# Substitutions in a minibinder against a Paenibacillaceae acetyltransferase

The target is an acetyltransferase from Paenibacillaceae, or possibly one domain of it.

Target sequence: MKDYIIVRLEDPKSQDAKSLMDLLSDTLQSITGDSGKNSFDVTDVTVPRSLFVIARNQQGEPVGCGAIRPIDTNTAELKRMYAKSKSNGVGTAILSYLEEQSWSLGYSQIWLETRLVNQKAVSFYENKGYTRISNYGKYLNREECVCFGKYLRQET

The binder has 81 residues and starts as: DEELDEEIIIYRALVERLARRVEAAIRNGASREEFRRLLDIAEVLLRQVTQYEKNYKHSPRERRYLREMISILKELIRELQ

Here is the predicted structure of the unmutated complex.
Amino acid sequence: MKDYIIVRLEDPKSQDAKSLMDLLSDTLQSITGDSGKNSFDVTDVTVPRSLFVIARNQQGEPVGCGAIRPIDTNTAELKRMYAKSKSNGVGTAILSYLEEQSWSLGYSQIWLETRLVNQKAVSFYENKGYTRISNYGKYLNREECVCFGKYLRQET
Amino acid sequence: DEELDEEIIIYRALVERLARRVEAAIRNGASREEFRRLLDIAEVLLRQVTQYEKNYKHSPRERRYLREMISILKELIRELQ
Repeated sequence: MKDYIIVRLEDPKSQDAKSLMDLLSDTLQSITGDSGKNSFDVTDVTVPRSLFVIARNQQGEPVGCGAIRPIDTNTAELKRMYAKSKSNGVGTAILSYLEEQSWSLGYSQIWLETRLVNQKAVSFYENKGYTRISNYGKYLNREECVCFGKYLRQET
Repeated sequence: DEELDEEIIIYRALVERLARRVEAAIRNGASREEFRRLLDIAEVLLRQVTQYEKNYKHSPRERRYLREMISILKELIRELQ
């Protein structure tokens, strides 16, 4: 099979990372009216037990990204999820990698927020076993925000 | 300072857990795919511990733990290749 996706840790300050995150910001602005830039700082992924990844196709072209950062000892927050093409399984590849690495870094669960109006994202996370949780942190009392969580388990 | 940073306590536990997983995988003849997953996990954890050692201030005791963890991780990676 020649059309596969490789997910790797990469420098969040690289040109490819910047380009992907700019594309994400444009997409979020279009869907929600909020680019998400104010909710993420690159330094969030330079702390212990944080990760930033880029998904690349066989040609080495960047096709998606994602990140985790610590909320607490047992909980990682998923941030900056972006995939250029859903039909290639890019989002799935990134999420699966980050879930496995989050478990390996000692997290027992992943939390995330997205906007309710972003129904494609809501459906994606629901299909991956994420369930609605109470809004947390800066999302408290914001009805446009929907928060999800998933408990991580080692594959048996 | 005799008190260890929380991150060092966490990283030690993770390195110990990974070492047990690698030993079991070798003993039980795990699949090539499982070895590849363990290798990737070890490389990520080595990067984490190395960056923590480099980018943060540490006591002599803390530096000793971090260097031991780095040495263990490098050995695990060699075994998984």

The site on the target combines a helical stretch (Tyr97, Glu100, Gln101, Trp103, Ser104, Leu105), strand residues Leu9 and Leu51, and loop residues including Pro48, Arg49, Ser50, Thr73, Gly106 and Arg153. The binder faces it with its first and second helices.

All structures and outcomes here are a model's predictions, plausible but untested by experiment. Each mutant is made from the best design so far and compared with it. Substitutions are always in the binder, and the target's residues are identified as such.

## Leu14→Glu, Arg21→Lys and Tyr52→Asn

What happens when these three helix positions change together?

The mutant ranks far lower, and the model cannot place it reliably. Previously, Leu14 rests on the target's Leu105 and Tyr52 on its Pro48, while Arg21 only grazes the target. Making those hydrophobic contacts polar may be the cost, but no substitution is tested alone.

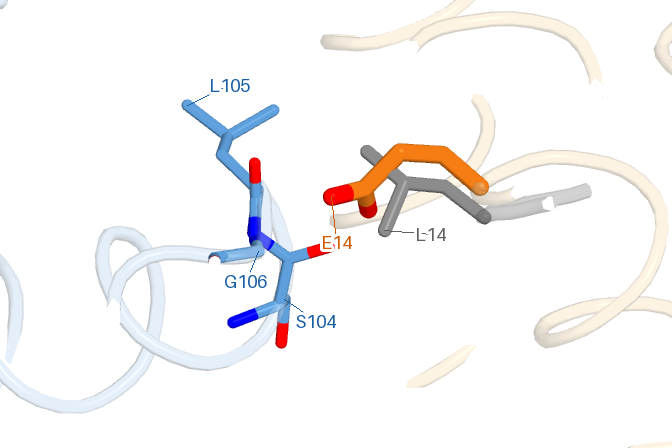
Leu14→Glu, overlaid on the earlier pose near target Ser104, Leu105 and Gly106, with the old side chain gray, the new one orange and target residues blue. Only one of the repeated predictions is pictured each time, with dashes for its possible hydrogen bonds; the text counts only contacts that most of the models share.

## Tyr11→Trp

How does a larger ring fare at position 11, in the first helix?

It is expected to hurt badly. Tyr11 lies against the target's Arg49 and hydrogen-bonds to its backbone, whereas tryptophan loses both interactions and meets the target's Pro48 instead. The bulkier ring probably fits poorly beside the arginine.

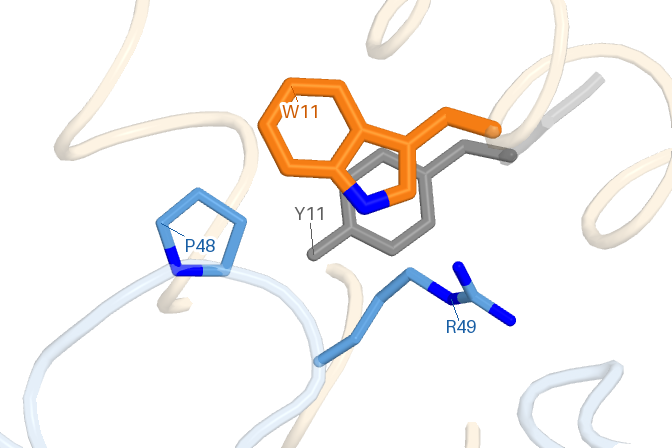
Tyr11→Trp with target Pro48 and Arg49.

## Tyr11→Lys

And what about lysine at the same position?

This is predicted to destabilize the complex greatly, leaving no dependable pose. Lysine removes the flat ring and would bring a positive charge toward the target's Arg49, either of which could explain the result.

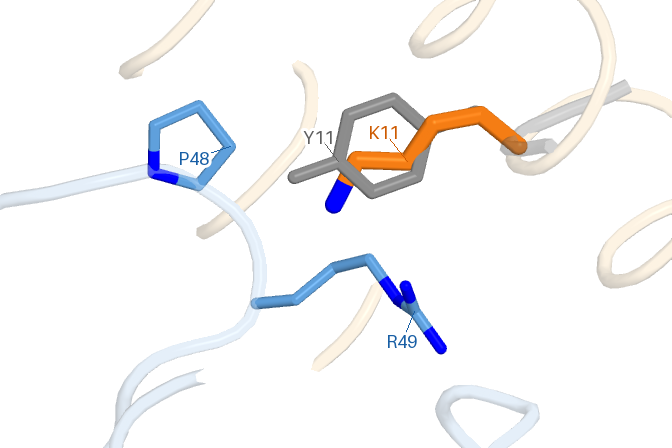
Tyr11→Lys, overlaid on the earlier pose beside target Pro48 and Arg49.

## Ile41→Val

Does trimming one carbon from position 41, in the second helix, matter?

The ranking hardly moves. Valine touches the target's Ser104 just as isoleucine does, so the extra carbon seems dispensable. New contacts from the first helix to the target's Thr73 and Trp103 bring no net gain, and the starting design stays.

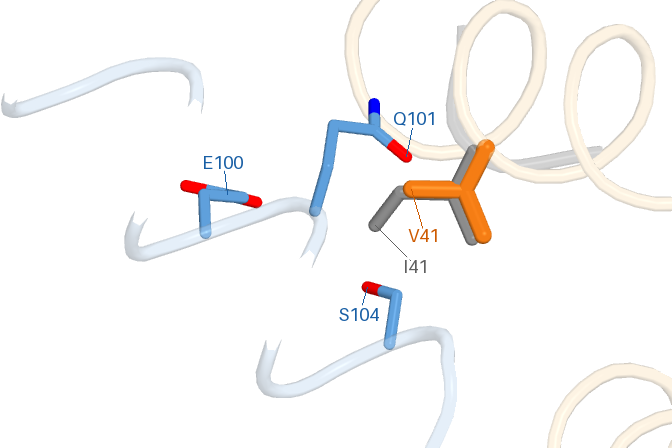
Ile41→Val with target Glu100, Gln101 and Ser104.

## Arg21→Glu, Ile41→Arg and Ser59→Asn

What comes of changing the charge on both helices along with a loop residue?

The mutant is superior by the score and becomes the best design so far, carrying all three substitutions forward. Where Ile41 meets only the target's Ser104, Arg41 lies along its Glu100, Trp103 and Ser104 and hydrogen-bonds to the serine. A long, positive side chain plausibly suits this polar patch with its acidic residue.

Glu21 settles against the target's Trp103, while position 59 has no lasting contact before or after. Binder Arg17 also gains packing on that tryptophan and a hydrogen bond to the target's Ser104 backbone, though binder Tyr56 leaves the target's Pro48. The credit belongs to the set as a whole.

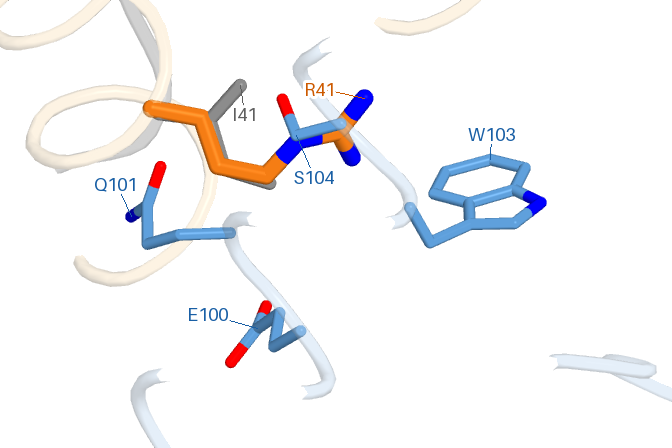
Ile41→Arg with target Glu100, Gln101, Trp103 and Ser104.

## Tyr11→Ser, Arg41→Phe and Gln48→Trp

How do a small residue in the first helix and two aromatics in the second fare?

By the model, this mutant is far less likely to bind, and its placement is uncertain. It gives up Tyr11's ring, Arg41's polar tip and Gln48's hydrogen bonds to the backbone of target Arg49 and Ser50. Any of these losses could contribute.

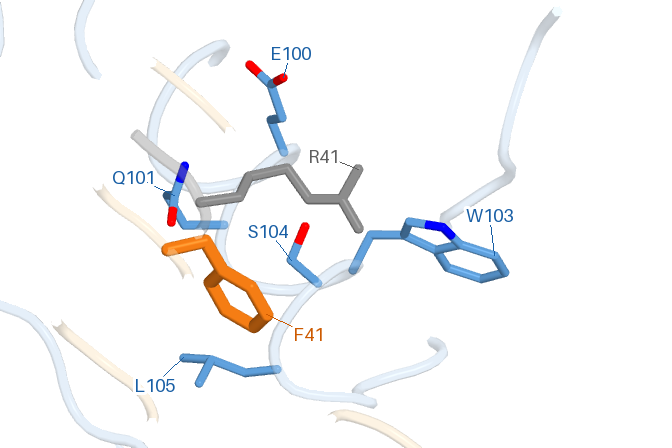
Arg41→Phe with target Glu100, Gln101, Trp103, Ser104 and Leu105.

## Glu7→Asp, Glu21→Arg and Arg41→Ile

What if positions 21 and 41 revert while position 7 is shortened?

The result ranks much lower. Asp7 still touches the target's Pro48 and Arg21 its Trp103, but Ile41 keeps only packing on target Ser104. Binder Asp40 and Val44 also lose packing against the target's helix. This fits a benefit from the Glu21 and Arg41 pairing, although Asp7 may share the blame.

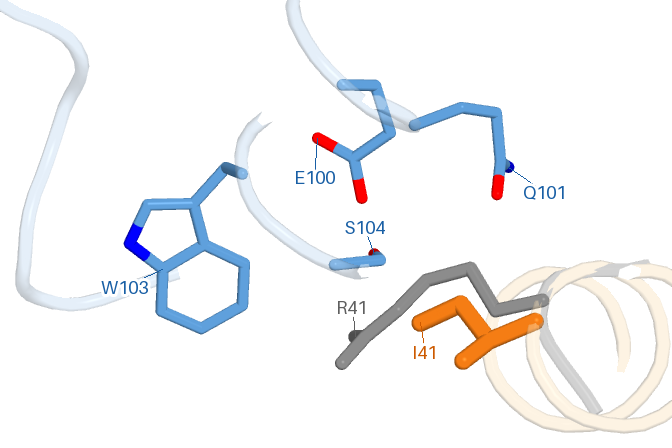
Arg41→Ile with target Glu100, Gln101, Trp103 and Ser104.

## Ile10→Asp, Arg17→Asp and Arg41→Asn

What do three short polar side chains do here?

They are expected to hurt severely, and no trustworthy pose emerges. Before the change, Ile10 leans on the target's Arg49, and Arg17 hydrogen-bonds to the backbone of its Trp103 and Ser104. Aspartate cannot donate such bonds, and Asn41 probably lacks arginine's reach.

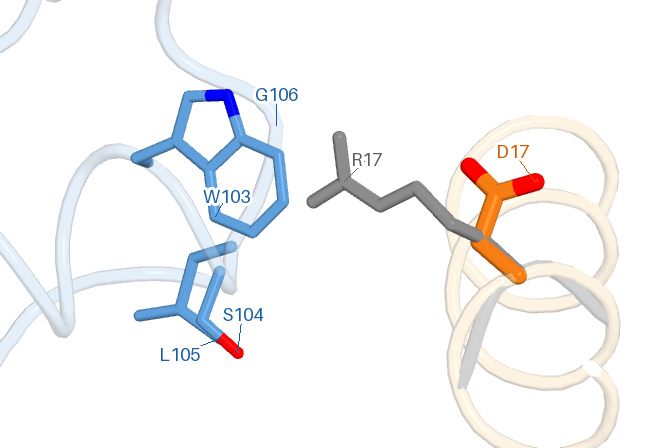
Arg17→Asp, overlaid on the earlier pose near target Trp103, Ser104, Leu105 and Gly106.

## Gln48→Gly

What follows from removing the side chain at position 48, in the second helix?

The complex is predicted to be strongly destabilized. Gln48 hydrogen-bonds to the backbone of target Arg49 and Ser50 and rests on target Leu105, linking the site's loop and helix. Glycine keeps no steady contact and may also loosen the binder's own helix.

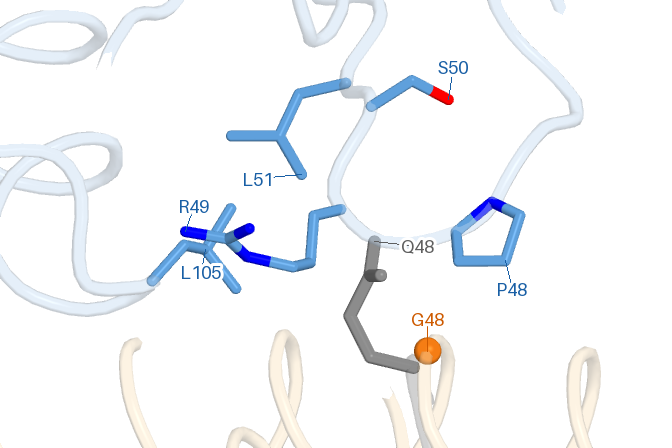
Gln48→Gly with target Pro48, Arg49, Ser50, Leu51 and Leu105.

## Glu6→Ser, Arg17→Met and Gln48→His

How does the design respond when three hydrogen-bonding residues are replaced?

It is far inferior by the score, with no reliable pose. The originals bond to the target's Thr73 (Glu6), helix backbone (Arg17) and loop backbone (Gln48). Methionine has no side-chain donor, and serine and histidine differ in reach and shape, but their effects cannot be separated.

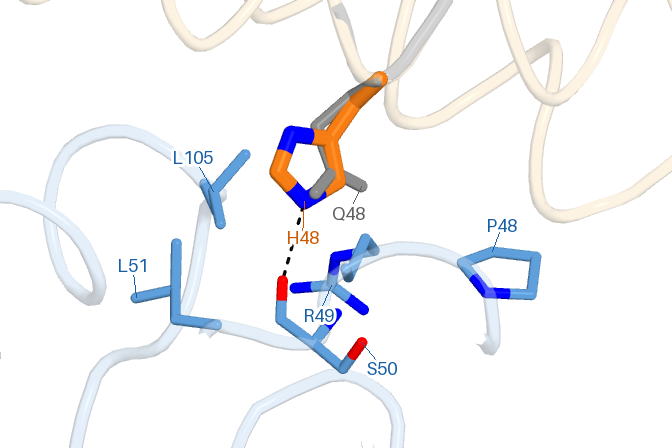
Gln48→His with target Pro48, Arg49, Ser50, Leu51 and Leu105.

## Glu7→Lys, Leu14→Arg and Arg41→Thr

What is the effect of making the first helix more positive while shortening residue 41?

The mutant ranks far lower and cannot be positioned with confidence. Arginine puts a charge where Leu14 nestles against the target's Leu105 and Gly106, and Lys7 could repel the target's Arg49. Threonine is also probably too short to reproduce Arg41's contacts.

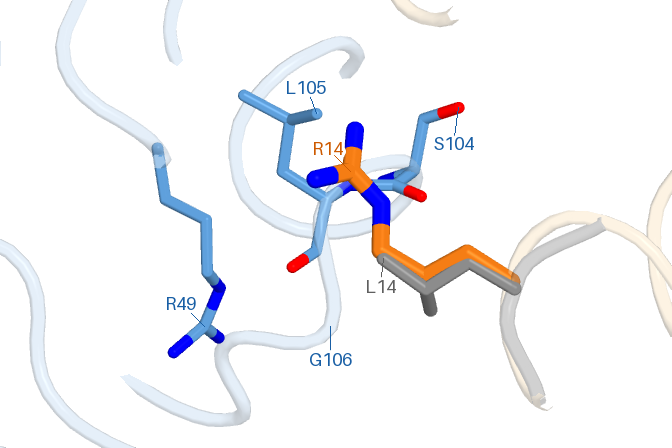
Leu14→Arg, overlaid on the earlier pose near target Arg49, Ser104, Leu105 and Gly106.

## Tyr11→Phe

Does the hydroxyl of Tyr11 matter?

The score is essentially unchanged without it, and tyrosine is retained. Phenylalanine lies on the target's Arg49 as tyrosine does, though binder Glu6 loses its bond to target Thr73. Taken with the tryptophan and lysine mutants, this suggests that a six-membered ring is the important feature.

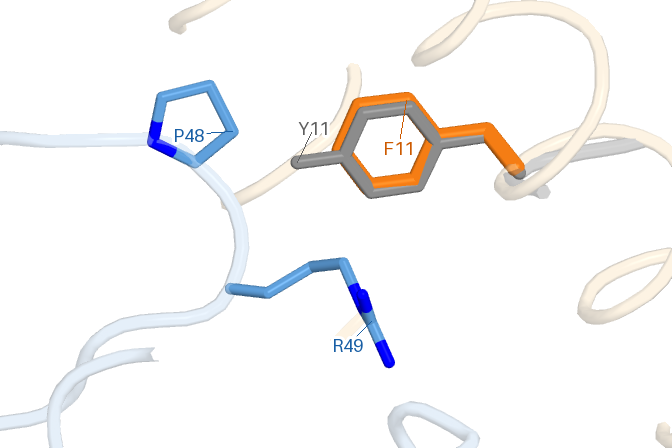
Tyr11→Phe with target Pro48 and Arg49.

## Gln48→Ala

How does alanine, a good helix former, fare at position 48?

It is expected to hurt a great deal. Alanine only brushes the target's Leu105 and cannot make glutamine's hydrogen bonds to the loop backbone. Since both alanine and glycine rank so low, the missing side-chain contacts are a likelier cause than helix flexibility.

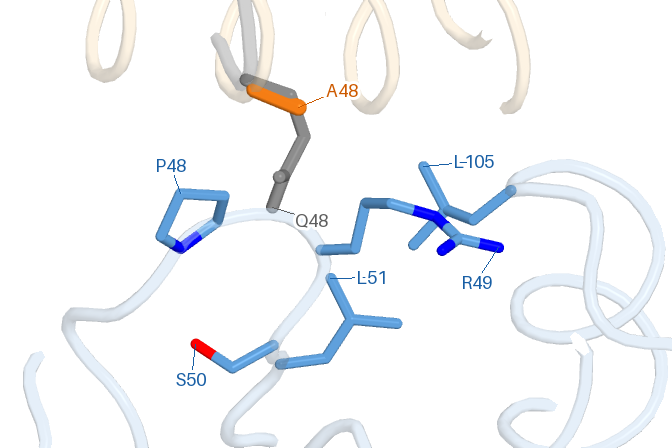
Gln48→Ala with target Pro48, Arg49, Ser50, Leu51 and Leu105.

## Glu7→Asp, Leu14→Ala and Arg17→Gln

What happens when three side chains along the first helix shrink?

The mutant ranks lower. Asp7 stays on the target's Pro48, but Ala14 loses leucine's packing and merely skims target Ser104. Gln17 bonds to the target's Glu155 instead of the backbone of its Trp103 and Ser104. Together, these changes seem to loosen the hold on the end of the target's helix.

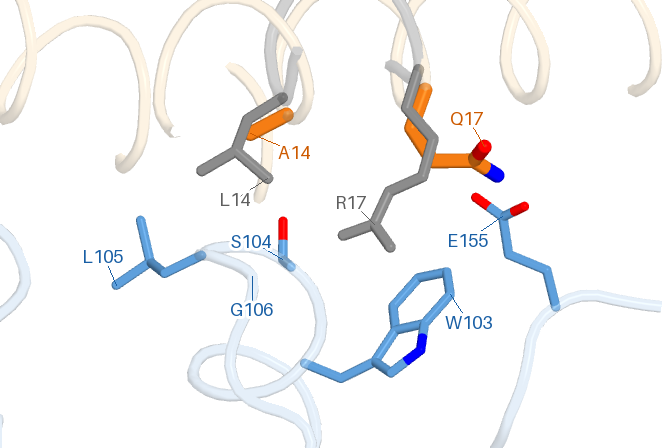
Arg17→Gln and Leu14→Ala with target Trp103, Ser104, Leu105, Gly106 and Glu155.

## Tyr52→Phe

Does the hydroxyl of Tyr52, in the second helix, matter?

Removing it is predicted to leave stability about the same, so tyrosine stays. Both rings sit against the target's Pro48. Aromatic faces pair well with proline, and that contact needs no hydroxyl.

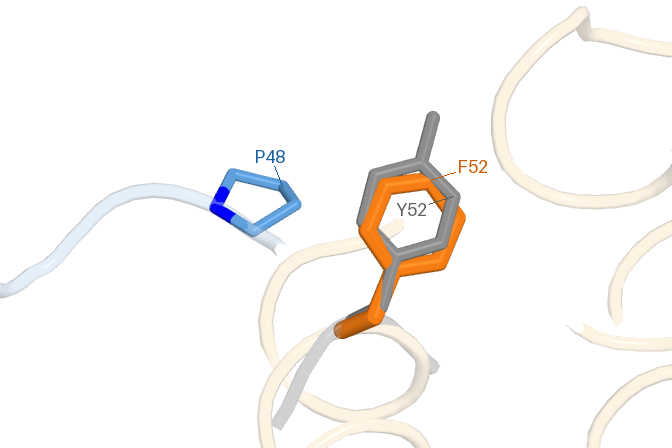
Tyr52→Phe with target Pro48.

## Arg17→Phe

How does an aromatic ring do at position 17?

The model finds binding much less likely and offers no convincing pose. Arg17 both lies against the target's Trp103 and hydrogen-bonds to the backbone there and at target Ser104. Phenylalanine might supply packing but cannot donate those bonds, which suggests that packing alone is insufficient.

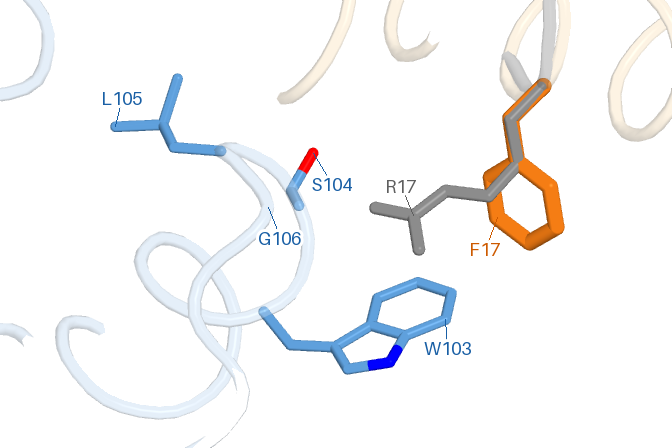
Arg17→Phe, overlaid on the earlier pose near target Trp103, Ser104, Leu105 and Gly106.

## Tyr11→Phe, Asp40→Ala and Gln48→Gly

What results when these three polar groups go at once?

The combination is greatly inferior by the score, and its pose is unresolved. Phe11 alone is neutral, whereas Gly48 alone is very costly and may account for much of this. Alanine also removes Asp40's hydrogen bonds to the target's Tyr97 and Gln101, at an unknown separate cost.

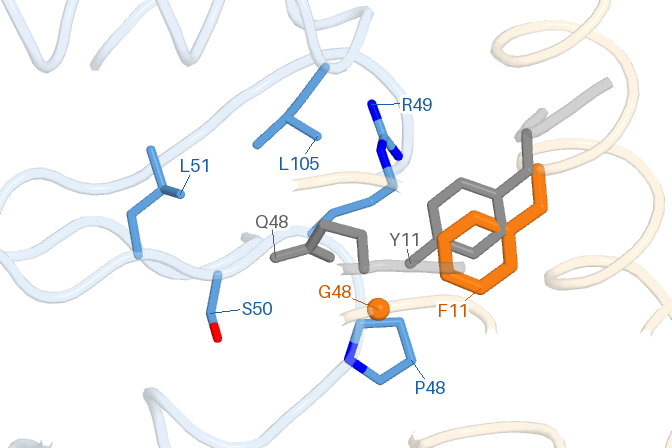
Gln48→Gly and Tyr11→Phe with target Pro48, Arg49, Ser50, Leu51 and Leu105.

## Glu6→Gln

What does neutralizing position 6, early in the first helix, do?

It is expected neither to help nor to hurt appreciably, and glutamate remains. Glu6 hydrogen-bonds to the target's Thr73, which glutamine scarcely reaches. That bond appears to contribute little.

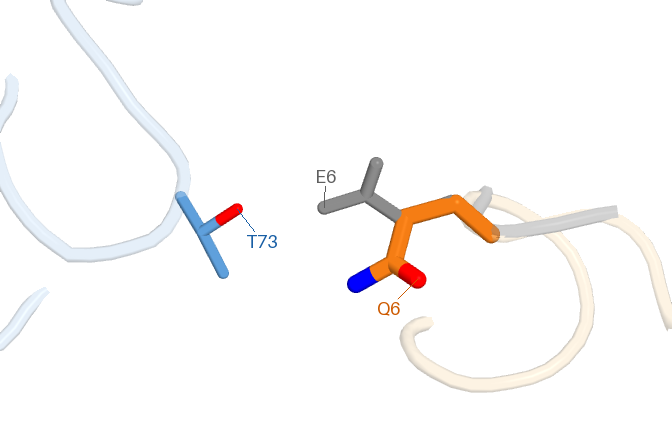
Glu6→Gln with target Thr73.

## Leu14→Val

How does a shorter, branched hydrophobic residue fare at position 14?

It is predicted to stabilize the complex and is carried forward. Leucine contacts the target's Leu105 and Gly106, while valine sits against its Ser104 and Leu105. Valine may fit the end of this helix more snugly. The contacts do not fully explain the gain, however, as binder Arg17 loses its bond to the target's Ser104 backbone.

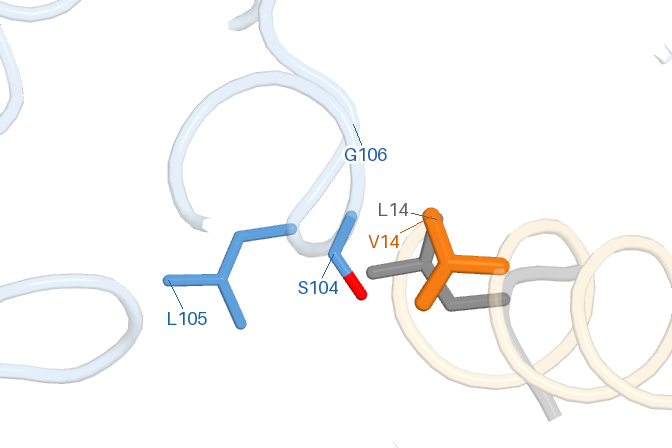
Leu14→Val with target Ser104, Leu105 and Gly106.

## The resulting design

The best design overall carries Leu14→Val, Arg21→Glu, Ile41→Arg and Ser59→Asn. It ranks far higher than the start, and its interface is modelled with confidence.

Final sequence: DEELDEEIIIYRAVVERLAREVEAAIRNGASREEFRRLLDRAEVLLRQVTQYEKNYKHNPRERRYLREMISILKELIRELQ

In this complex, binder Glu21 forms a salt bridge with the target's Arg153. Binder Arg41 lies close to that same positive residue, so the glutamate may offset some repulsion.

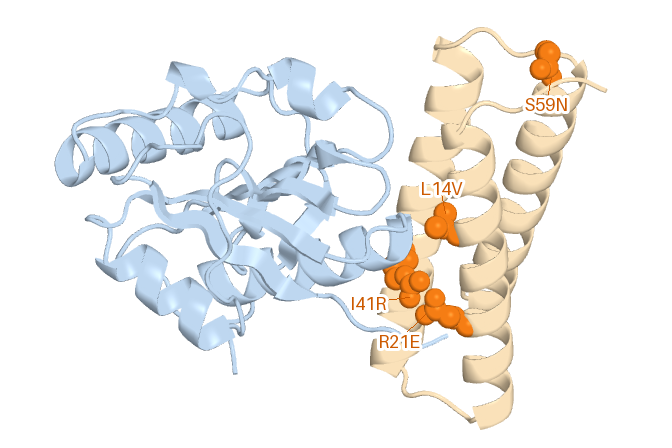
The whole final complex, with the target pale blue, the binder pale orange and side chains that differ from the start as orange spheres.

## What does this target want from a binder?

At the target's Pro48–Ser50 loop, the predictions favor glutamine at binder position 48 to bond with the backbone, and tyrosine or phenylalanine at 11 and 52 to lie against target Arg49 and Pro48, respectively.

Along the target's helix, they favor a compact hydrophobic residue at 14, with valine ahead of leucine, and arginine at 17 to reach the backbone of target Trp103. Arg41 and Glu21 are favored together, though neither is tested alone. Binder Arg37, salt-bridged to target Glu100, along with Asp40 and Val44, also lines this face, but their individual worth is unknown. Position 6 tolerates losing its charge.

The predictions argue against glycine or alanine at 48, tryptophan or lysine at 11, and phenylalanine at 17. Charged residues at 14 also look best avoided, although that evidence comes only from combined substitutions.